Interviewer: The target is a cupin type-2 domain-containing protein from Alistipes, with the sequence: MSDGKGPTAERIAASSSSWNGEPLPAYPAGRPLVSLLRILIPPHARLEEHFHPVVNAGVVLRGELTVVAGNGTERTFRPGEGIVEMVGTLHYGENRGDDEVELVMFYAGAEGVPLSVKSEP

The starting minibinder is: MTEFERLQEEARRLLKEAKTEEERRARMEEYEARAEELAKENGYVVIAYDTEDGEFYIEFMKIVV

Computed backbone of the complex, before any changes:
Amino acid sequence: MSDGKGPTAERIAASSSSWNGEPLPAYPAGRPLVSLLRILIPPHARLEEHFHPVVNAGVVLRGELTVVAGNGTERTFRPGEGIVEMVGTLHYGENRGDDEVELVMFYAGAEGVPLSVKSEP
Amino acid sequence: MTEFERLQEEARRLLKEAKTEEERRARMEEYEARAEELAKENGYVVIAYDTEDGEFYIEFMKIVV
């Protein structure tokens, strides 16, 4: 039998819903614009509240990221965990720990569509 | 007008005034570098690209997740 020396893969996320259970929308029309951001969040930082108009997903590389939705629902993501982020729902990310958070986020965008929209009156 | 909006407006104007494609590309690179510096100082990231219609677009996205 095989001794397991071939390539392997781990599914760290696969979903048609965001982490809080909301269905994902269709990908935007128009010419695709793929974005990958490597994001570093200092200890104890709280980022601004916002929403994303496009499907976005990523992975935590270091530290623990807590994402808090506007209704108070939250989830903490640890290194190696995949994030299928909310689309159209206000939220913010927060590093509650003493270590820097590093993550990579992918955005399935389109030309002319912003990757995030601030919470504003 | 914010610093970001001023840079974007200046870039659009000066890119329109470029007389050759080589000059236009040099100006795009210069403005992208200035945009990246400004964004880094203020907690933003730059998304910059040429559109299919030949426009140069710079977006400043606040670093959020």

Designer: Every structure and binding outcome here comes from computed predictions of the interface, not from measurement.

Interviewer: What does I47W+K62W+V64D+V65Y do to the binder's affinity for the target?

Designer: It lowers predicted affinity. In the parent, the best design so far, I47 rests on target L115, K62 on target E48, and V64 on target E48 and H50. Binder V65 touches target I39 and L65 and forms a backbone hydrogen bond with target G93. The variant has no reliable pose, and no single mutation can be blamed.

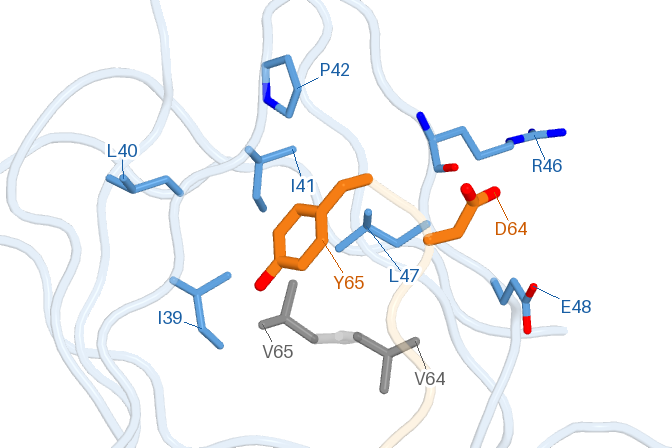
V65Y and V64D overlaid on the parent's pose near target I39, L47 and E48, with old side chains gray, new ones orange and target residues blue. Dashes in these pictures mark polar contacts in a single prediction; a bond that most other predictions lack is treated as absent in the text.

Interviewer: Would I47F be considered an affinity-maturing change?

Designer: No, it erodes modelled affinity. Binder I47, on the first strand, lies against target L115, and with phenylalanine the binder cannot be placed confidently. Both side chains are hydrophobic, so size or shape may be the problem.

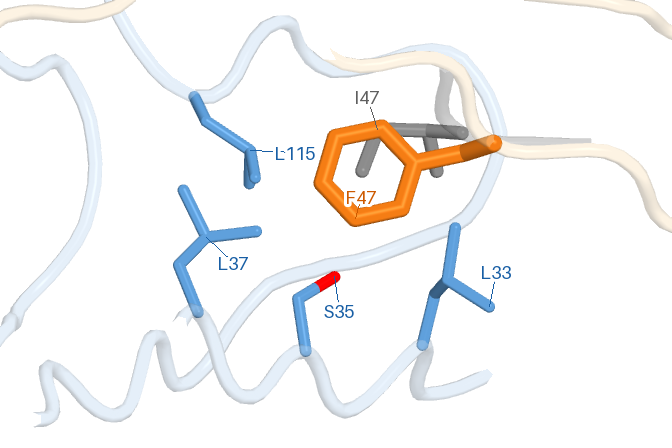
I47F with target L33, S35, L37 and L115.

Interviewer: Tell me whether the V65Y variant gains or loses affinity.

Designer: It is predicted to lose affinity. The binder's terminal valine sits against target I39 and L65 while its backbone bonds to target G93. Tyrosine alone makes the pose uncertain, perhaps because the ring cannot fit with that bond intact.

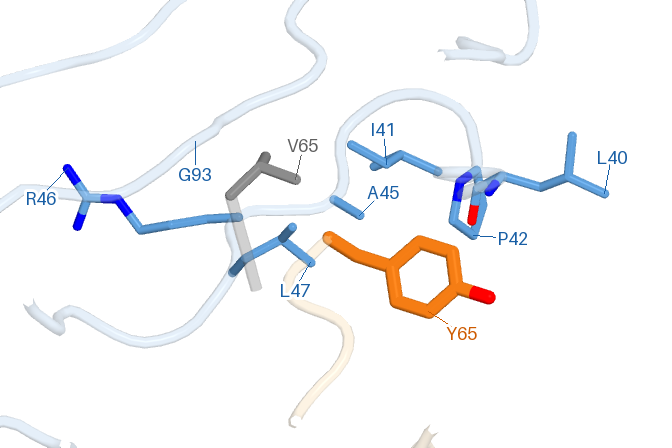
V65Y overlaid on the parent's pose near target I41, L47 and G93.

Interviewer: Does the Y49K+V65W variant enhance binding?

Designer: No, it sharply reduces predicted binding, and no dependable pose remains. Binder Y49, on the first strand, touches target L33 and E111 and hydrogen-bonds to the backbone of target G112. Removing that ring while enlarging the binder's last residue plausibly disturbs two anchors at once.

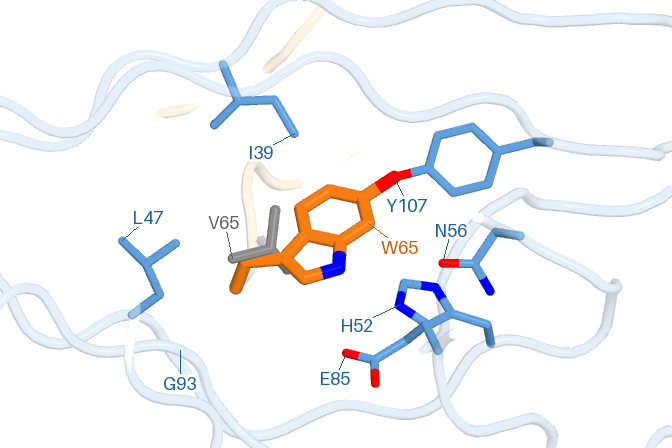
V65W with target I39, L47, H52, G93 and Y107.

Interviewer: Does the E59Q+I63M variant lose affinity?

Designer: Yes, affinity is expected to fall. Binder E59, on the second strand, leans on target P114, while binder I63, in the tail, grazes target I39 and L47. The variant's placement is uncertain, and these contacts do not explain why such mild mutations hurt.

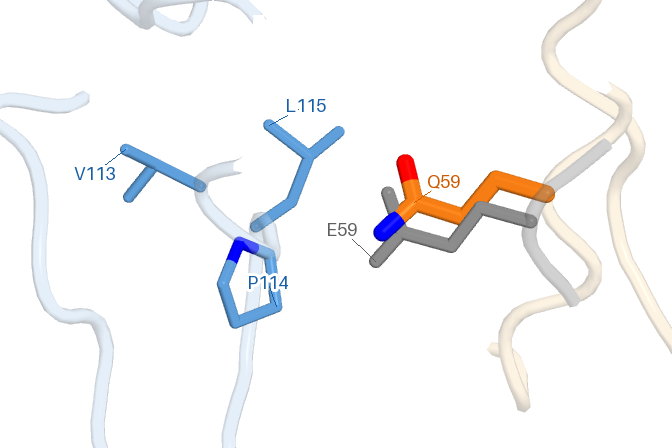
E59Q with target V113, P114 and L115.

Interviewer: What does Q8K+M61E do to affinity?

Designer: It raises predicted affinity, and this becomes the parent. Binder M61, on the second strand, lies against target L37, Y107 and L115. Glutamate instead touches target P114 and L115 and hydrogen-bonds to the L115 backbone, although binder Y49 loses its bond to target G112. A carboxylate suits an exposed backbone amide, which may explain the gain. Binder position 8, in the first helix, makes no lasting contact, but its contribution cannot be separated.

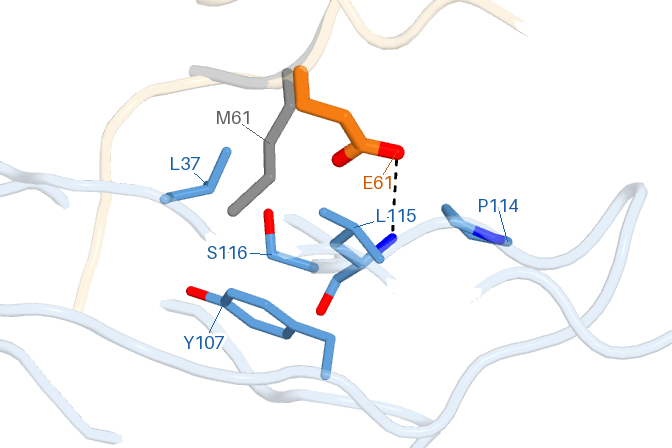
M61E with target L37, Y107, P114, L115 and S116.

Interviewer: Would Y49H count as affinity-maturing?

Designer: No, computed affinity stays about flat, so the parent keeps tyrosine. Histidine retains target L33, trades contact with target E111 for G112 and V113, and bonds to the G112 backbone. Hydrogen bonds also appear from binder D50, E61 and V65 to target E111, S116 and H50, respectively, while binder K62 loses a salt bridge to target E48. The changes may offset each other.

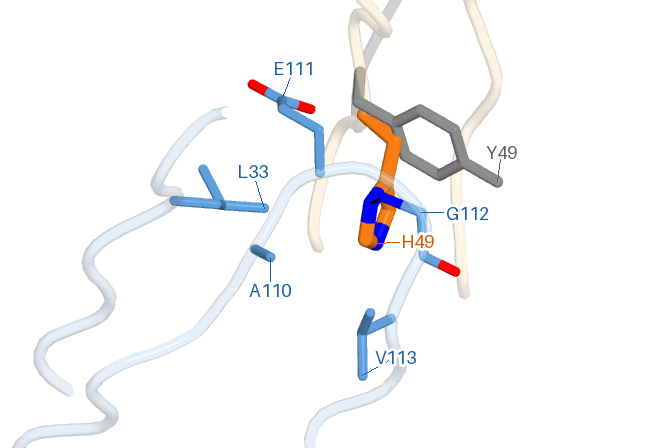
Y49H, with the parent overlaid on the new pose, near target L33, E111, G112 and V113.

Interviewer: Tell me whether V45I+I63K gains or loses affinity.

Designer: It loses a great deal of predicted affinity and has no trustworthy pose. Binder V45, on the first strand, meets target L37, and binder I63 brushes target I39 and L47. Crowding at the first site or a charge beside the hydrophobic second site could be responsible.

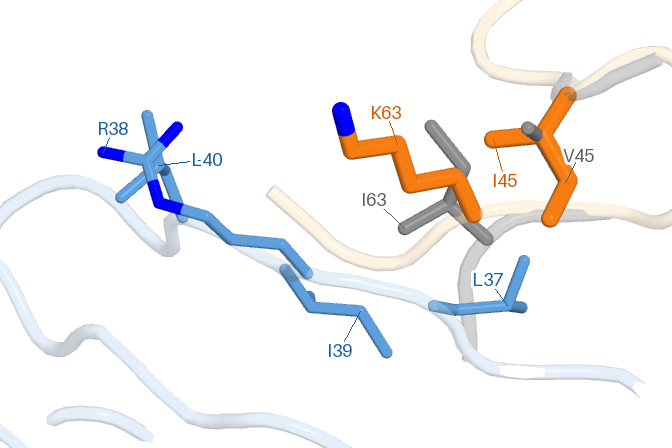
I63K and V45I overlaid on the parent's pose near target L37, R38, I39 and L40.

Interviewer: Does Y44L+K62P enhance binding?

Designer: Yes, it enhances modelled binding, and both mutations carry forward. Binder position 62 gives up its salt bridge with target E48, the proline settles against target K118, and binder Y49 regains its bond to target G112. Proline may steady the tail just past the second strand. Binder loop position 44 has no persistent contact either way, though it could contribute indirectly.

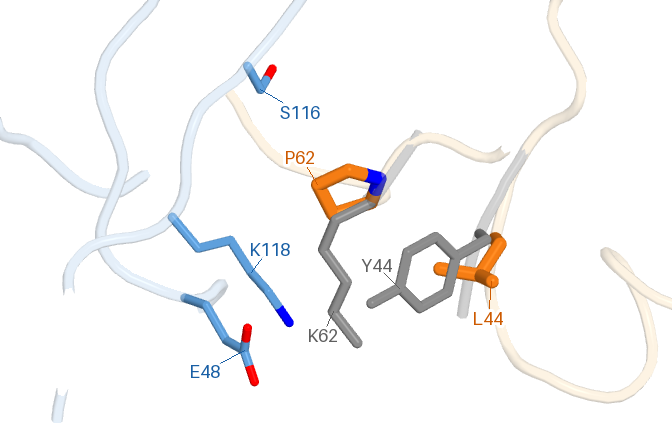
K62P and Y44L with target E48, S116 and K118.

Interviewer: Does E52R+P62R lose affinity?

Designer: Yes, predicted affinity drops. Binder loop residue E52 forms a salt bridge with target R31, and arginine puts a like charge there instead. Binder R62 bridges to target E48 and still touches target K118, but binder Y49 loses its hold on target E111 and G112, and binder E61 its bond to the target S116 backbone. Repulsion and lost bonds seem to outweigh the new bridge.

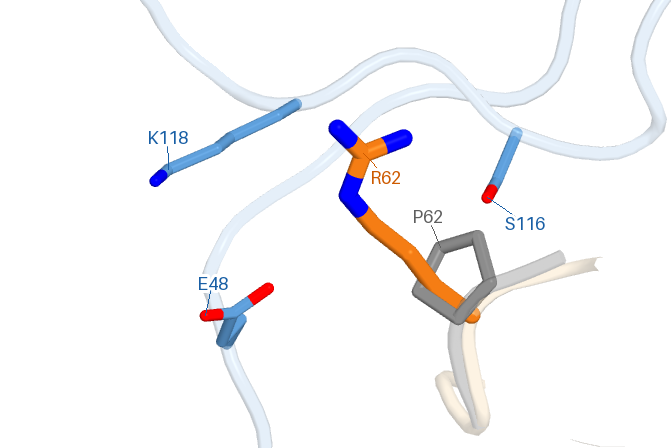
P62R with target E48, S116 and K118.

Interviewer: What does E52K+I63A do to affinity?

Designer: It lowers computed affinity. Binder K52 only skims target R31, without the salt bridge, and binder A63 only skims target L47. Binder E61 and V65 gain contacts, while V45, P62 and V64 lose some. A positive charge facing target R31 again looks unfavorable, though the alanine may share the blame.

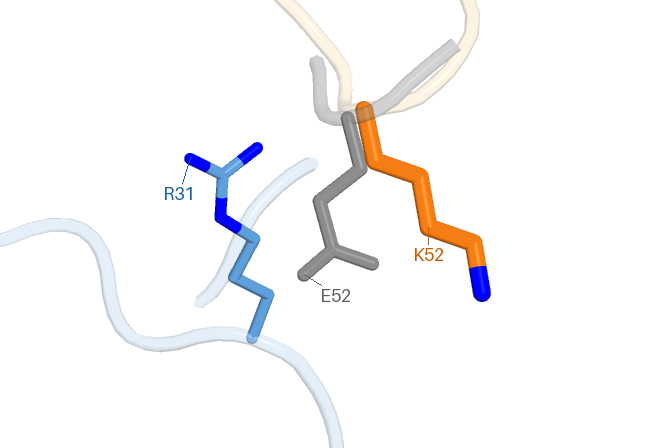
E52K with target R31.

Interviewer: Would L15G be an affinity-maturing change?

Designer: Yes, it is predicted to mature affinity, and it joins the parent. Binder position 15 sits in the first helix, with no stable target contact as leucine or glycine. The contacts do not explain this gain.

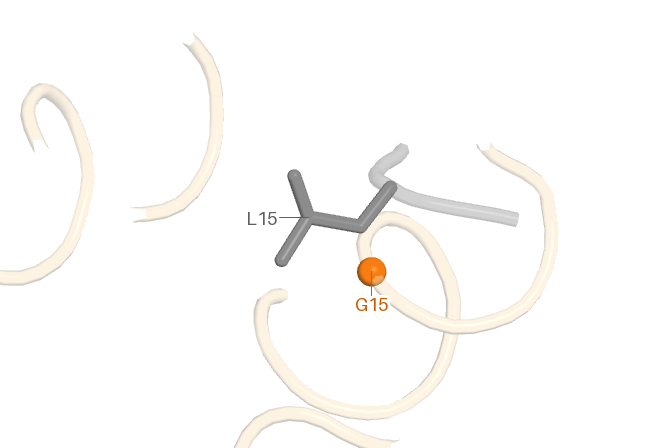
L15G, with no target residue close enough to draw.

Interviewer: Tell me whether Y49I+E61Y gains or loses affinity.

Designer: It loses modelled affinity. Binder I49 still touches target L33 and E111 but has no hydroxyl to bond with target G112. Binder Y61 lies on target P114 and L115 without glutamate's bonds to the L115 and S116 backbone. Binder V65 adds contact with target I39 and L103, which apparently cannot replace those hydrogen bonds.

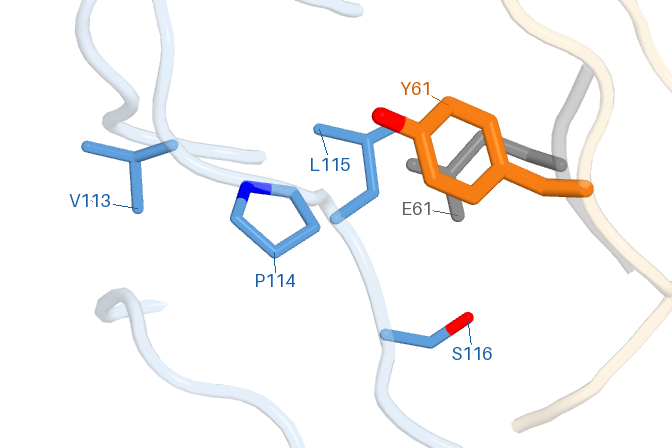
E61Y with target V113, P114, L115 and S116.

Interviewer: Does I47L+E61L enhance binding?

Designer: No, it greatly reduces predicted binding. Both leucines touch target L115, and binder V65 picks up target I39, but the bonds from binder position 61 to the target backbone disappear. That suggests hydrophobic contact alone is a poor substitute there, although the altered branching at binder position 47 may also cost something.

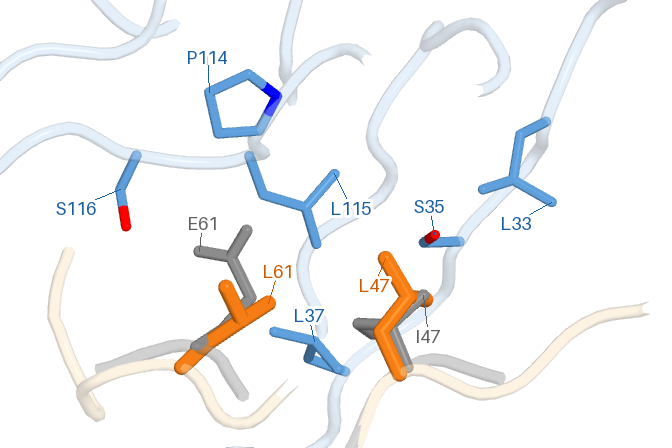
I47L and E61L with target L33, L37, P114, L115 and S116.

Interviewer: Does I47V+Y49H+E61D+I63F lose affinity?

Designer: Yes, the expected loss is large, and the binder has no convincing placement. Valine shortens the side chain facing target L115, aspartate may not reach the target backbone as glutamate does, and phenylalanine adds bulk near target I39 and L47. Y49H alone is neutral in an earlier parent, so suspicion leans toward the others.

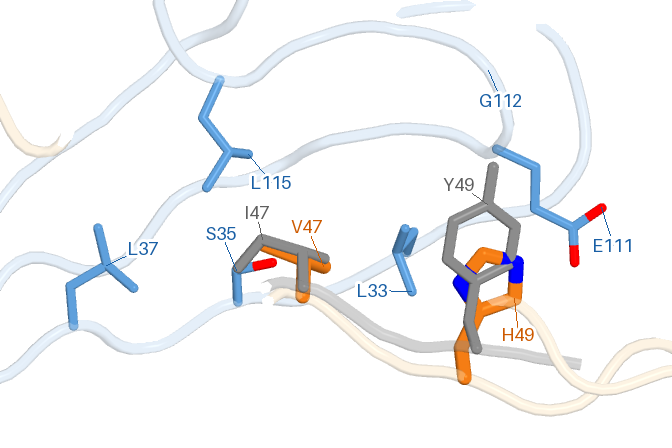
Y49H and I47V with target L33, E111, G112 and L115.

Interviewer: What does R27V+E36D do to affinity?

Designer: It raises computed affinity, making this the parent. Both positions lie in the binder's second helix, and neither engages the target consistently before or after. An effect through the fold is possible, but the contacts offer no explanation.

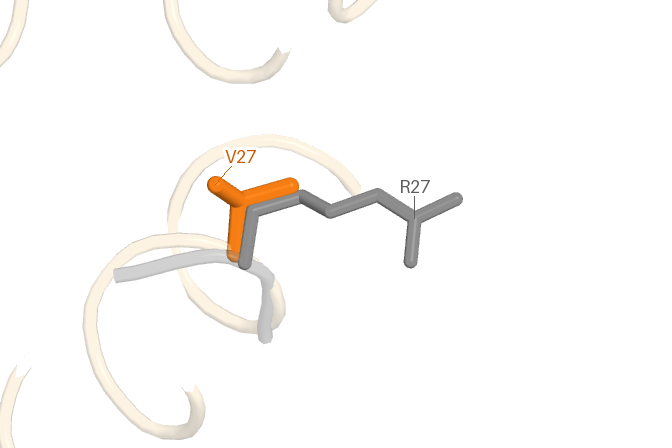
R27V, with no target residue near enough to show.

Interviewer: Would D50Q+E52I be considered affinity-maturing?

Designer: No, predicted affinity holds roughly steady, and the parent stays. Binder D50, on the first strand, has a backbone hydrogen bond with target R31, whereas glutamine merely grazes target E111. Binder E52 touches target R31 without a salt bridge in this parent, and isoleucine hardly reaches it. These contacts appear dispensable when the replacements are uncharged.

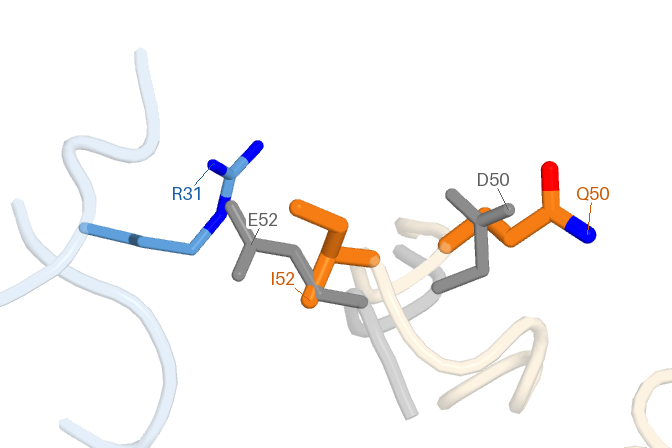
D50Q and E52I with target R31.

Interviewer: Tell me whether M28Q+D50P+Y57I+P62Y gains or loses affinity.

Designer: It gains predicted affinity, and all four mutations are kept. Binder Y62 takes over proline's contact with target K118. Binder P50 gives up the backbone bond and just brushes target R31 and E111, while binder E61 gains target P114 but loses its bond to target S116. Binder positions 28, in the second helix, and 57, on the second strand, make no regular contact. No one mutation can be credited.

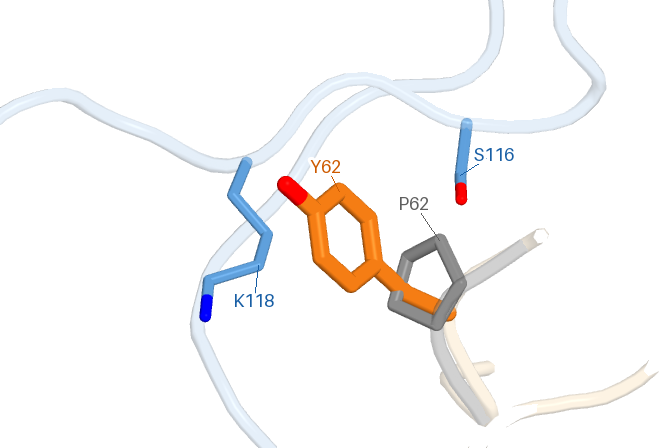
P62Y with target S116 and K118.

Interviewer: Does R12K+Y62P enhance binding?

Designer: No, modelled binding is essentially unaltered, so neither is kept. Binder position 12, in the first helix, has no sustained contact. Proline meets target K118 as tyrosine does, and binder E61 trades target P114 for its bond to the S116 backbone again. Either ring seems acceptable, which hints that tyrosine alone does not account for the previous gain.

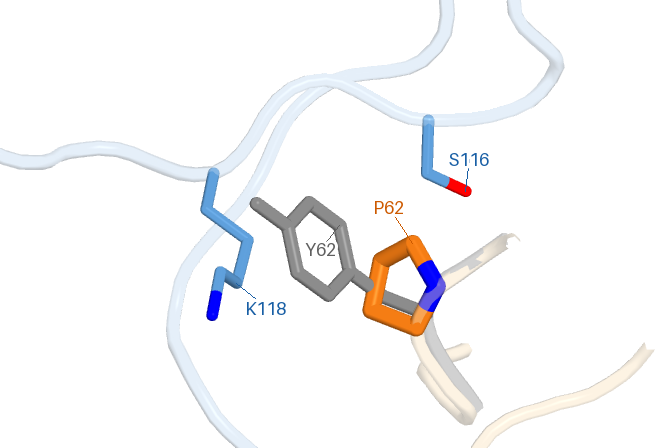
Y62P with target S116 and K118.

Interviewer: Which design is best overall?

Designer: The one carrying Q8K+L15G+R27V+M28Q+E36D+Y44L+D50P+Y57I+M61E+K62Y. It has a confidently modelled interface and is predicted to bind far better than the start. Its sequence is: MTEFERLKEEARRLGKEAKTEEERRAVQEEYEARADELAKENGLVVIAYPTEDGEFIIEFEYIVV

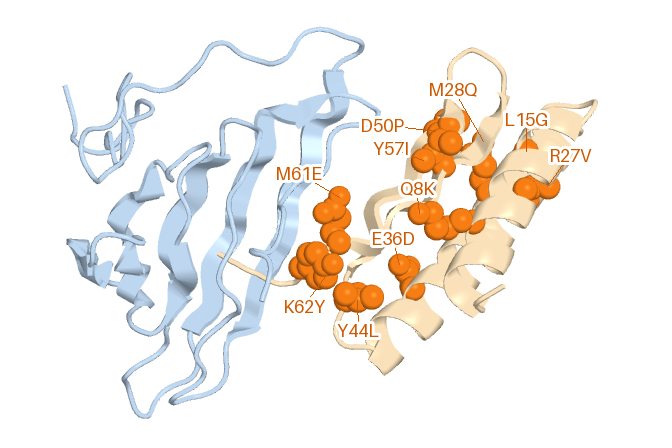
The final complex, with the target pale blue, the binder pale orange and side chains that differ from the start as orange spheres.

Interviewer: What does this target want from a binder?

Designer: The predictions favor compact, branched hydrophobic side chains: binder V45 on target L37, I47 on target L115, V64 on target E48 and H50, and V65 on target L65, with its backbone bonded to target G93. They also favor hydrogen bonds to the target's loop backbone, from glutamate at binder position 61 to L115, and from tyrosine or histidine at binder position 49 to G112. Tyrosine or proline at binder position 62 suits target K118. Binder E52 pairs with target R31, though an uncharged residue appears tolerable.

The predictions disfavor aromatic rings at binder positions 47 and 65. Judging only from combined mutations, they also disfavor a positive charge at binder position 52 and replacing binder E61 or I63. Some predicted gains come from the binder's helices, for reasons the interface does not reveal.